# Substitutions in a nanobody against a FeoA-like protein

The target was the ferrous iron transporter FeoA-like domain-containing protein from Eubacteriales.

Target sequence: MNRPLSSIKKGSVVYIQNIESCSQCKHHLEEMGFIPGTPVEVCRCCNKGPLVVAIRGGKIMLGQEMARHIMVK

Starting nanobody, numbered sequentially rather than by an antibody scheme: EVQLVESGGGLVQAGGSLRLSCAASGFTVSDADITWYRQAPGKEREWVAAILIIEGPFYADSVKGRFTISRDNSKNTVYLQMNSLKPEDTAVYYCNVLVYTRSGFGREYWGQGTQVTVSS

Predicted structure:
């Protein structure tokens, strides 16, 4: 089941599937390591604030709008 | 070596204004994702405002239109301008940064907090 990263609860580990509906941000997200098959842990989230995720052994902060284009399972 | 020094809190009457500062050393504020959080007594810490390297600024609904986050790169400082303050804004305000290294690793740092008290 593909879900947006913005919907994933704190503490979950999910895997990147693809980036949808944002061709320009796709390039930026892929450069940050959001590539298919990559595991991502949601370290901190809130309904309307930025997410903090762990990816590639480091942390990245994402706005909700950008995170909703990142599909995971 | 990374340090965040918050200042600008205090006691103010409702309707007043305060400007919080988060002075950074050990990194450049333009290379970091920056967030203000607050925690009122007996409540969970809540997100207030953020300014990210490639996104933002963003505001919680409760402060939108009243608060403004900004950077001053020449002073390596982030500000939270708080206008039209309400008693509900009473909290300890924390500066949070995520500092990215050249390898792409983000390291998270927190300030010590600054008290804001809004009297009616």
């Amino acid at each position: 089941m593909n879900r947006p990263l913005s919907s994933i609860k704190k503490g979950s580990v999910v895997y990147i599937q693809n980036i949808e509906s944002c061709s320009q941000c796709k390039h930026h997200l892929e450069e940050m390591g959001f590539i298919p098959g990559t595991p991502v842990e949601v370290c901190r989230c809130c309904n309307k604030g930025p997410l903090v995720v762990a990816i590639r052994g480091g942390k990245i902060m994402l706005g909700q709008e950008m995170a909703r284009h990142i599909m995971v399972k | 070596e990374v340090q965040l020094v918050e200042s600008g809190g205090g006691l103010v009457q409702a309707g007043g204004s305060l400007r919080l500062s988060c002075a950074a050393s050990g990194f450049t504020v333009s290379d970091a994702d920056i967030t203000w959080y607050r925690q009122a007594p007996g409540k969970e810490r809540e997100w207030v405002a953020a300014i990210l390297i490639i996104e933002g600024p963003f505001y919680a609904d409760s402060v939108k239109g009243r608060f403004t986050i900004s950077r001053d790169n020449s002073k390596n400082t982030v500000y939270l301008q708080m206008n039209s303050l309400k008693p509900e804004d009473t909290a300890v305000y924390y500066c949070n940064v995520l500092v990215y290294t050249r390898s792409g690793f983000g390291r998270e740092y927190w300030g010590q907090g600054t008290q804001v008290t809004v009297s009616s």

All structures and outcomes here were computed by a predictive model, not measured in an assay.

## Round 1: F58P and N96L

F58 in the binder's CDR2 rested against target G63, and N96 in CDR3 grazed target R44 and M61. With proline and leucine in their places, computed binding went down, and the starting design remained the running best. The variant could not be placed reliably on the target. Proline may have distorted the backbone, or leucine may have suited the charged R44 poorly, but neither substitution was tested alone.

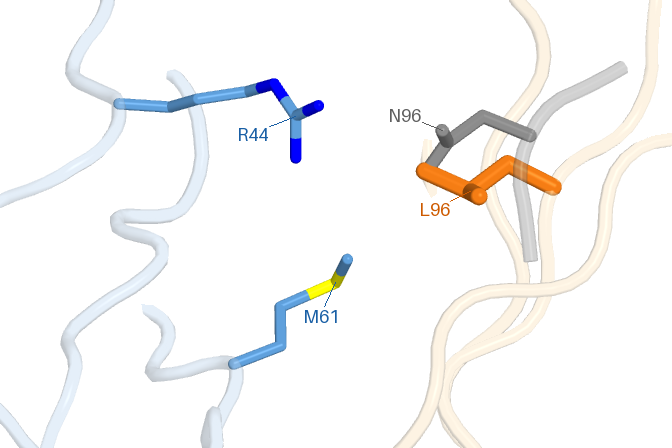
N96L is shown with target R44 and M61, with the old side chain in gray, the new one in orange and target residues in blue. Here and below, any dashes link polar atoms that lie close in one sampled model; some don't hold up in repeat predictions, and the text doesn't count them.

## Round 2: E55D and G106A

Binder E55 hydrogen-bonded to the backbone of target G63 and lay against M66, while binder G106 made a backbone-to-backbone hydrogen bond with target K59. Changing them to aspartate and alanine was disfavored by the calculation, and the pair was dropped. No dependable pose emerged. The shorter acid may have fallen short of G63, or the added methyl group may have crowded the target strand.

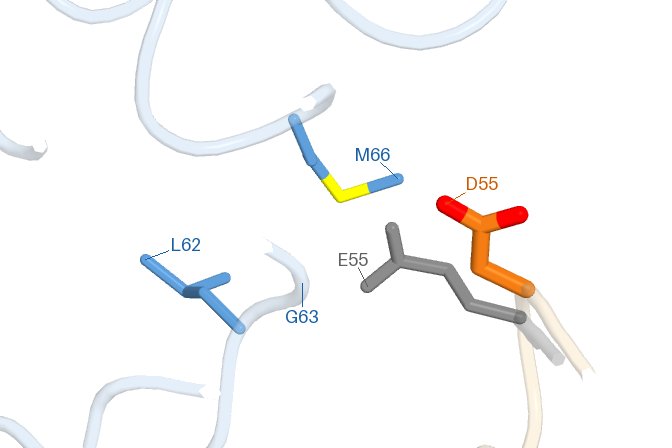
E55D is shown with target L62, G63 and M66.

## Round 3: D33N and I54D

These substitutions replaced binder D33, which touched target M61, and binder I54, which touched target M66. The predicted effect was strongly negative, and neither was kept. The modelled complex was too uncertain to show new contacts. A charge beside the nonpolar M66 was a plausible cost, although removing the charge at position 33 could also have mattered.

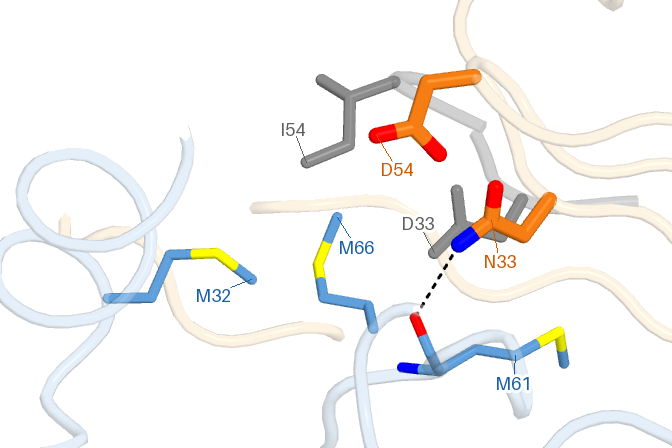
D33N and I54D are shown with target M32, M61 and M66.

## Round 4: G106F

Binder G106, whose backbone paired with that of target K59, became phenylalanine. This single substitution was predicted to be severely damaging and was discarded. The variant had no trustworthy pose. Glycine lets neighboring backbones approach closely and can adopt unusual conformations, so a bulky ring probably disrupted the pairing with the target strand.

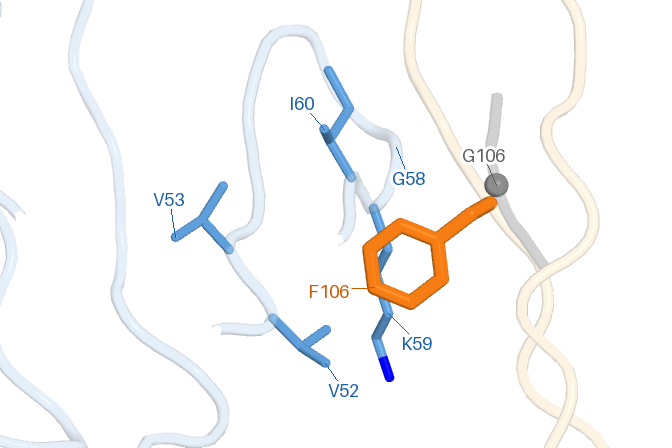
G106F, laid onto the earlier design's pose, is shown with target V52, V53, G58, K59 and I60.

## Round 5: D33T and T35N

In CDR1, D33 sat against target M61, and T35 brushed target P50 and M61. The variant carrying threonine and asparagine at these positions underperformed in silico, leaving the running best unchanged. Its placement on the target was uncertain. Either substitution could have disturbed the binder surface that accommodated M61.

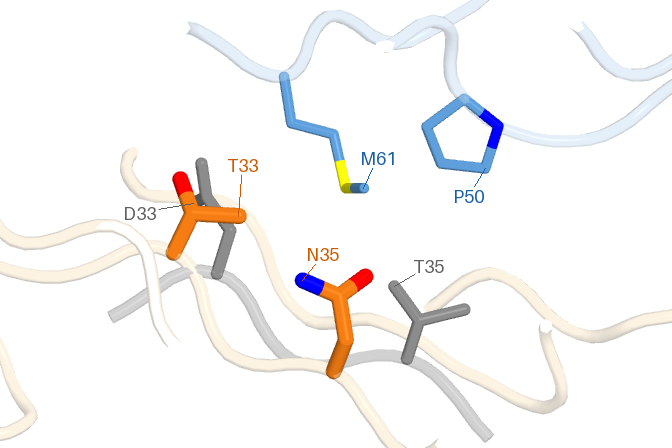
D33T and T35N are shown with target P50 and M61.

## Round 6: L98I

L98 in CDR3, which lay across target strand residues K59, I60 and M61, was exchanged for its isomer isoleucine. Computed binding went up, and the variant became the running best. I98 kept the contacts with K59 and M61 and reached target V52 in place of I60. Binder Y100 also gained contact with target M32, and binder E108 settled against K59. Branching closer to the backbone probably fitted this strand surface better while preserving hydrophobic character.

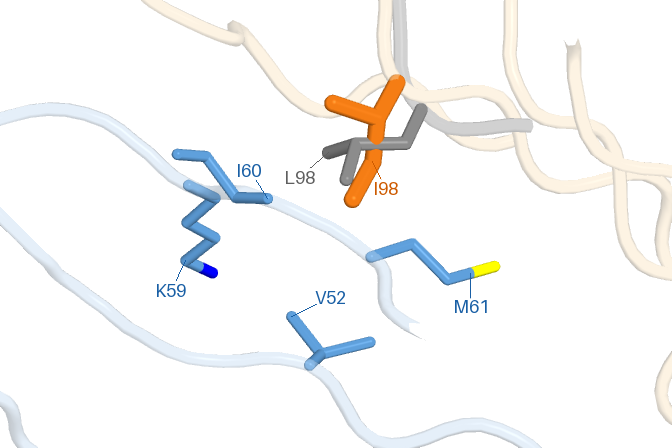
L98I is shown with target V52, K59, I60 and M61.

## Round 7: I34T and F105T

Threonine replaced both binder I34, which had no stable target contact, and binder F105, which by now only skimmed target R56. The pair was predicted to be advantageous and was carried forward. T34 likewise made no stable contact, T105 lightly touched target G58, and the backbone of binder S103 gained a hydrogen bond to R56. Removing an underused aromatic ring may have let CDR3 settle, but an indirect contribution from I34T could not be excluded.

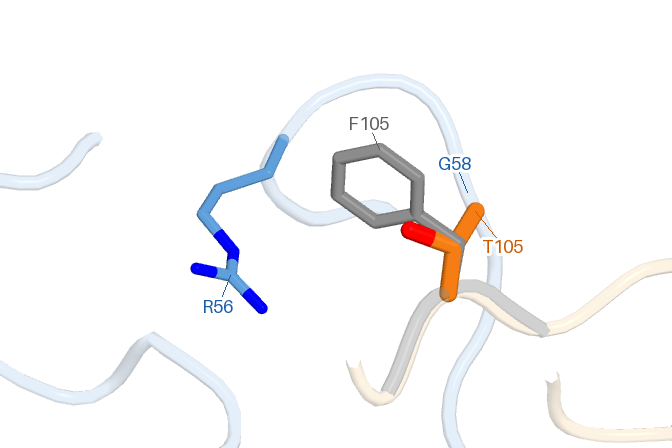
F105T is shown with target R56 and G58.

## Round 8: T28S and I54F

Binder T28 had no lasting contact with the target, whereas binder I54 touched the target's helical residues H28 and M66. Serine and phenylalanine at these positions were predicted to be tolerated, with no clear gain, so the running best stood. S28 did not engage the target, and F54 retained only H28. The larger ring may have offset the lost M66 contact without adding anything further.

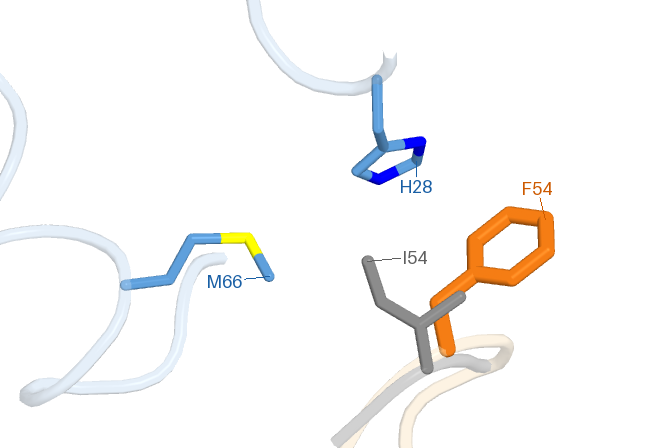
I54F is shown with target H28 and M66.

## Round 9: I54L

Binder I54, still in contact with target H28 and M66, was next changed to leucine. Computed binding stayed about level, and the substitution was not adopted. Like phenylalanine, L54 touched H28 but not M66, suggesting that the exact shape of a hydrophobic side chain mattered little here.

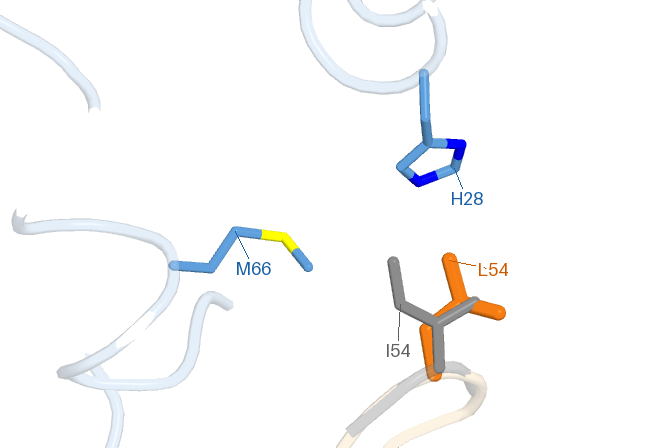
I54L is shown with target H28 and M66.

## Round 10: D33P and L52V

Binder D33 and L52 both leaned on target M61, and L52 also reached target L62. The calculation strongly disfavored their replacement by proline and valine, and the pair was set aside. Both new residues still touched M61, but V52 of the binder lacked the L62 contact. Binder E55 gained packing with target G63 and a hydrogen bond to the M66 backbone, which evidently did not compensate. Valine's shorter reach, proline's backbone constraint or the loss of the aspartate could each have contributed.

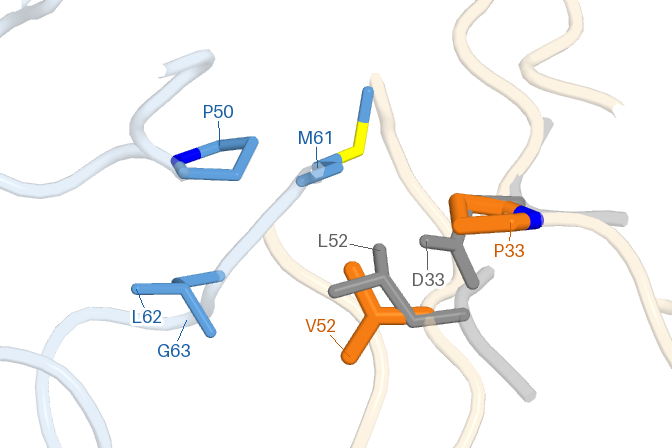
L52V and D33P are shown with target P50, M61, L62 and G63.

## Round 11: I54L and P57E

Leucine again replaced binder I54 beside target H28 and M66, this time with glutamate replacing binder P57, which had no stable target contact. The combination outperformed the running best in silico and succeeded it.

L54 touched H28, and E57 found no consistent partner. Elsewhere, binder W47 gained a hydrogen bond to the backbone of target N47, binder N96 gained one to target R44, and binder F58 lost contact with target G63. Because I54L alone had been neutral in the same background, the gain pointed to P57E, alone or together with leucine. Removing proline may have relaxed CDR2 and shifted the binder's seating.

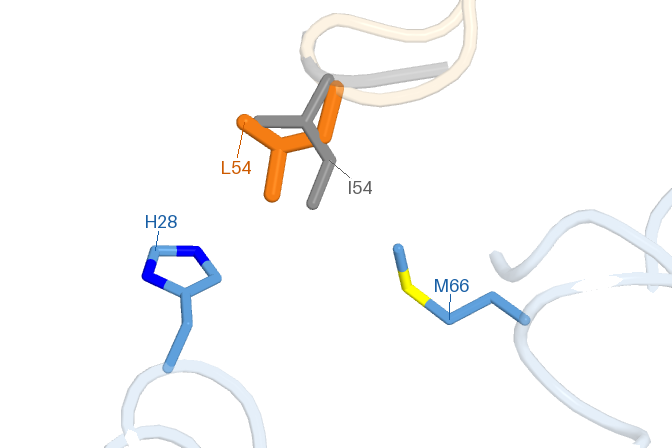
I54L is shown with target H28 and M66.

## Round 12: T28S and L54F

Binder T28, still without a target partner, became serine, and binder L54, which rested on target H28, became phenylalanine. The predicted effect was neutral, and neither was retained. S28 made no stable contact and F54 kept H28, again consistent with a site that accepted different hydrophobic shapes without rewarding extra bulk.

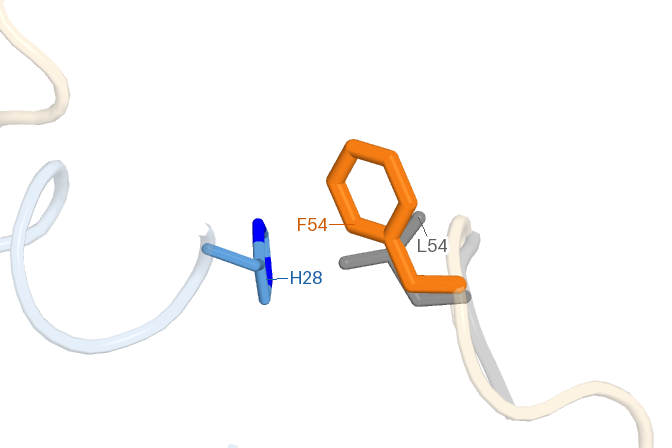
L54F is shown with target H28.

## Round 13: S103G and T105G

Glycine replaced two CDR3 residues: S103, which grazed target E31, and T105, which grazed target G58 and K59. Computed binding hardly moved, so the running best was kept. G103 lightly touched target R56, G105 brushed G58, K59 and I60, and binder Y100 picked up contact with target M32. The two small polar side chains had apparently contributed little.

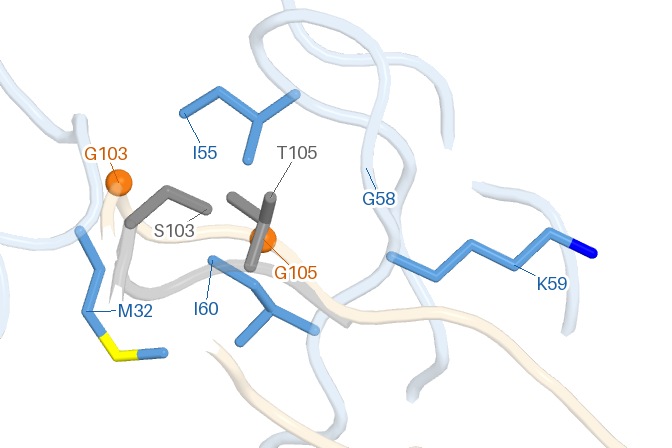
T105G and S103G are shown with target M32, I55, G58, K59 and I60.

## Round 14: T35F and G106E

Binder T35 had marginal contact with target M61, and binder G106 still hydrogen-bonded to the backbone of target K59. With phenylalanine and glutamate there, computed binding went down sharply, and the variant was rejected. No reliable pose was obtained. The result matched the apparent need for glycine at 106 in round 4, although a large ring near M61 may have added to the damage.

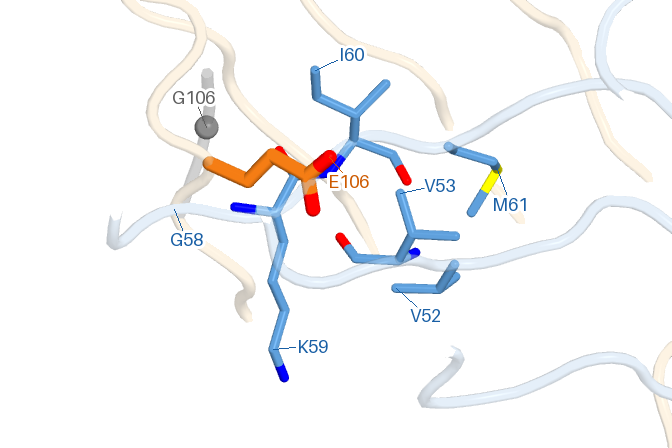
G106E, laid onto the earlier design's pose, is shown with target V52, V53, G58, K59, I60 and M61.

## Round 15: G104T and T105V

Binder G104 had only glancing contact with target M32 and I60, as did binder T105 with target G58 and K59. The change to threonine and valine was neither favored nor disfavored by the calculation and was not carried forward. T104 lay against M32 and hydrogen-bonded to target R56, while V105 nestled against R56, G58 and I60. These richer contacts did not explain the flat outcome, though a cost in loop conformation may have cancelled their benefit.

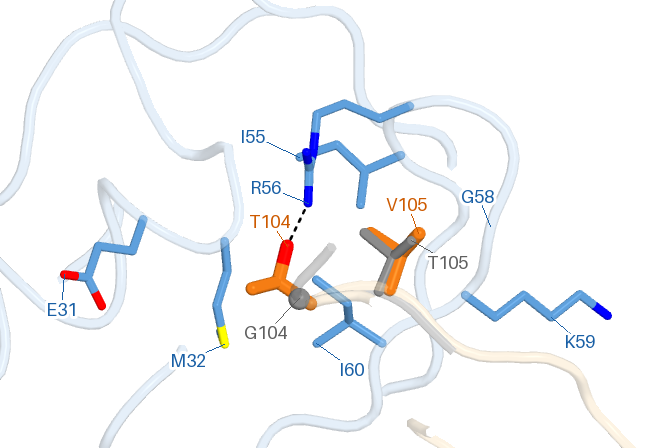
T105V and G104T are shown with target E31, M32, I55, R56, G58, K59 and I60.

## Round 16: E108Q

Binder E108 formed salt bridges with target R44 and K59 and also lay along K59. Glutamine, similar in size but uncharged, was predicted to be highly damaging and was not kept. Q108 made neither salt bridge and only grazed target V52 and K59. The hydrogen bonds from binder W47 to target N47 and from binder N96 to R44 also disappeared. Binder L52 and F58 gained contact with target P50, and F58 with target G63, without making up the loss. The negative charge most likely anchored the binder at this basic patch.

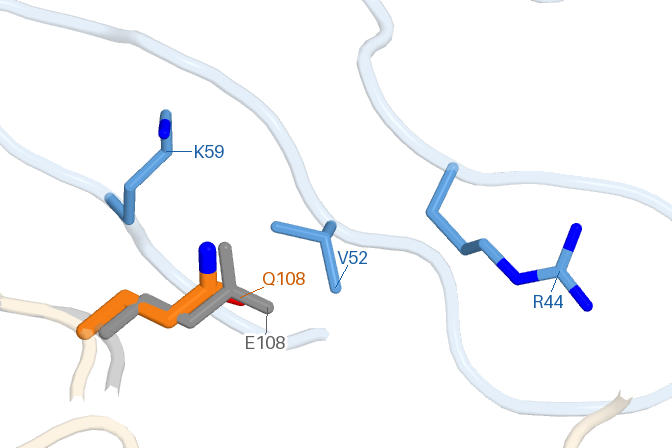
E108Q is shown with target R44, V52 and K59.

## Round 17: S103G

Binder S103, in faint contact with target E31, was changed to glycine on its own. The variant performed on a par with the running best in silico and did not replace it. The backbone of G103 hydrogen-bonded to target R56. As in round 13, the serine side chain appeared dispensable.

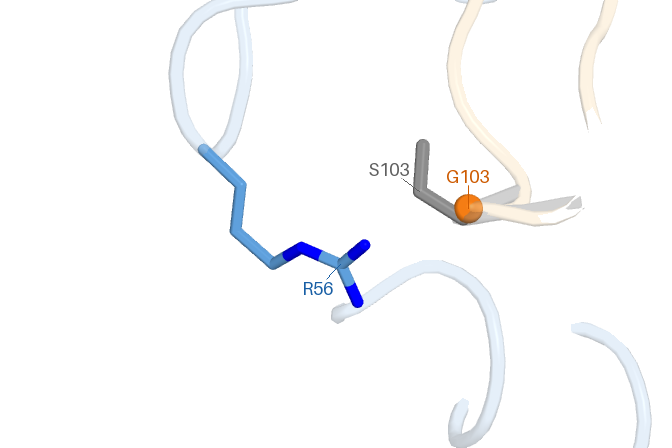
S103G is shown with target R56.

## The best design and what the target wants from a binder

The best design came from round 11 and carried I34T, I54L, P57E, L98I and F105T. Its computed binding was far better than that of the starting nanobody, and its interface was predicted with confidence.

Final sequence: EVQLVESGGGLVQAGGSLRLSCAASGFTVSDADTTWYRQAPGKEREWVAAILILEGEFYADSVKGRFTISRDNSKNTVYLQMNSLKPEDTAVYYCNVIVYTRSGTGREYWGQGTQVTVSS

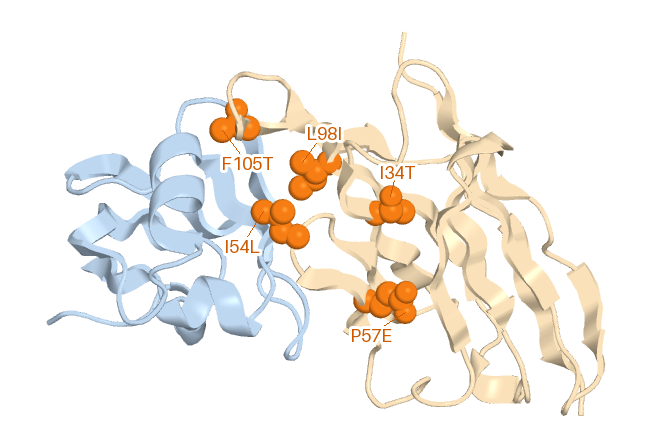
The final complex is shown with the target in pale blue, the binder in pale orange and the side chains that differ from the start as orange spheres.

The predictions favored a binder that held CDR3 close to the target strand containing K59, I60 and M61. Single substitutions gave the clearest preferences: glycine at binder position 106 for backbone pairing, a negatively charged glutamate at 108 for target R44 and K59, and isoleucine over leucine at 98. In the best model, binder Y100 touched I60 and hydrogen-bonded to the M61 backbone, while binder D33 and L52 lay against M61.

Around this core, binder Y37 and N96 offered polar groups to target R44, binder W47 met the target loop at N47, G49 and P50, and binder E55 reached target G63 and M66. None of these roles was tested in isolation. Binder position 54 accepted isoleucine, leucine or phenylalanine beside target H28, and positions 103 to 105 tolerated several small residues, with no reward for extra contacts.

The predictions argued most directly against neutralizing E108 or adding bulk at G106. On the weaker evidence of paired substitutions, they also disfavored altering binder D33 or T35, shortening L52 or E55, and placing aspartate at 54, proline at 58 or leucine at 96.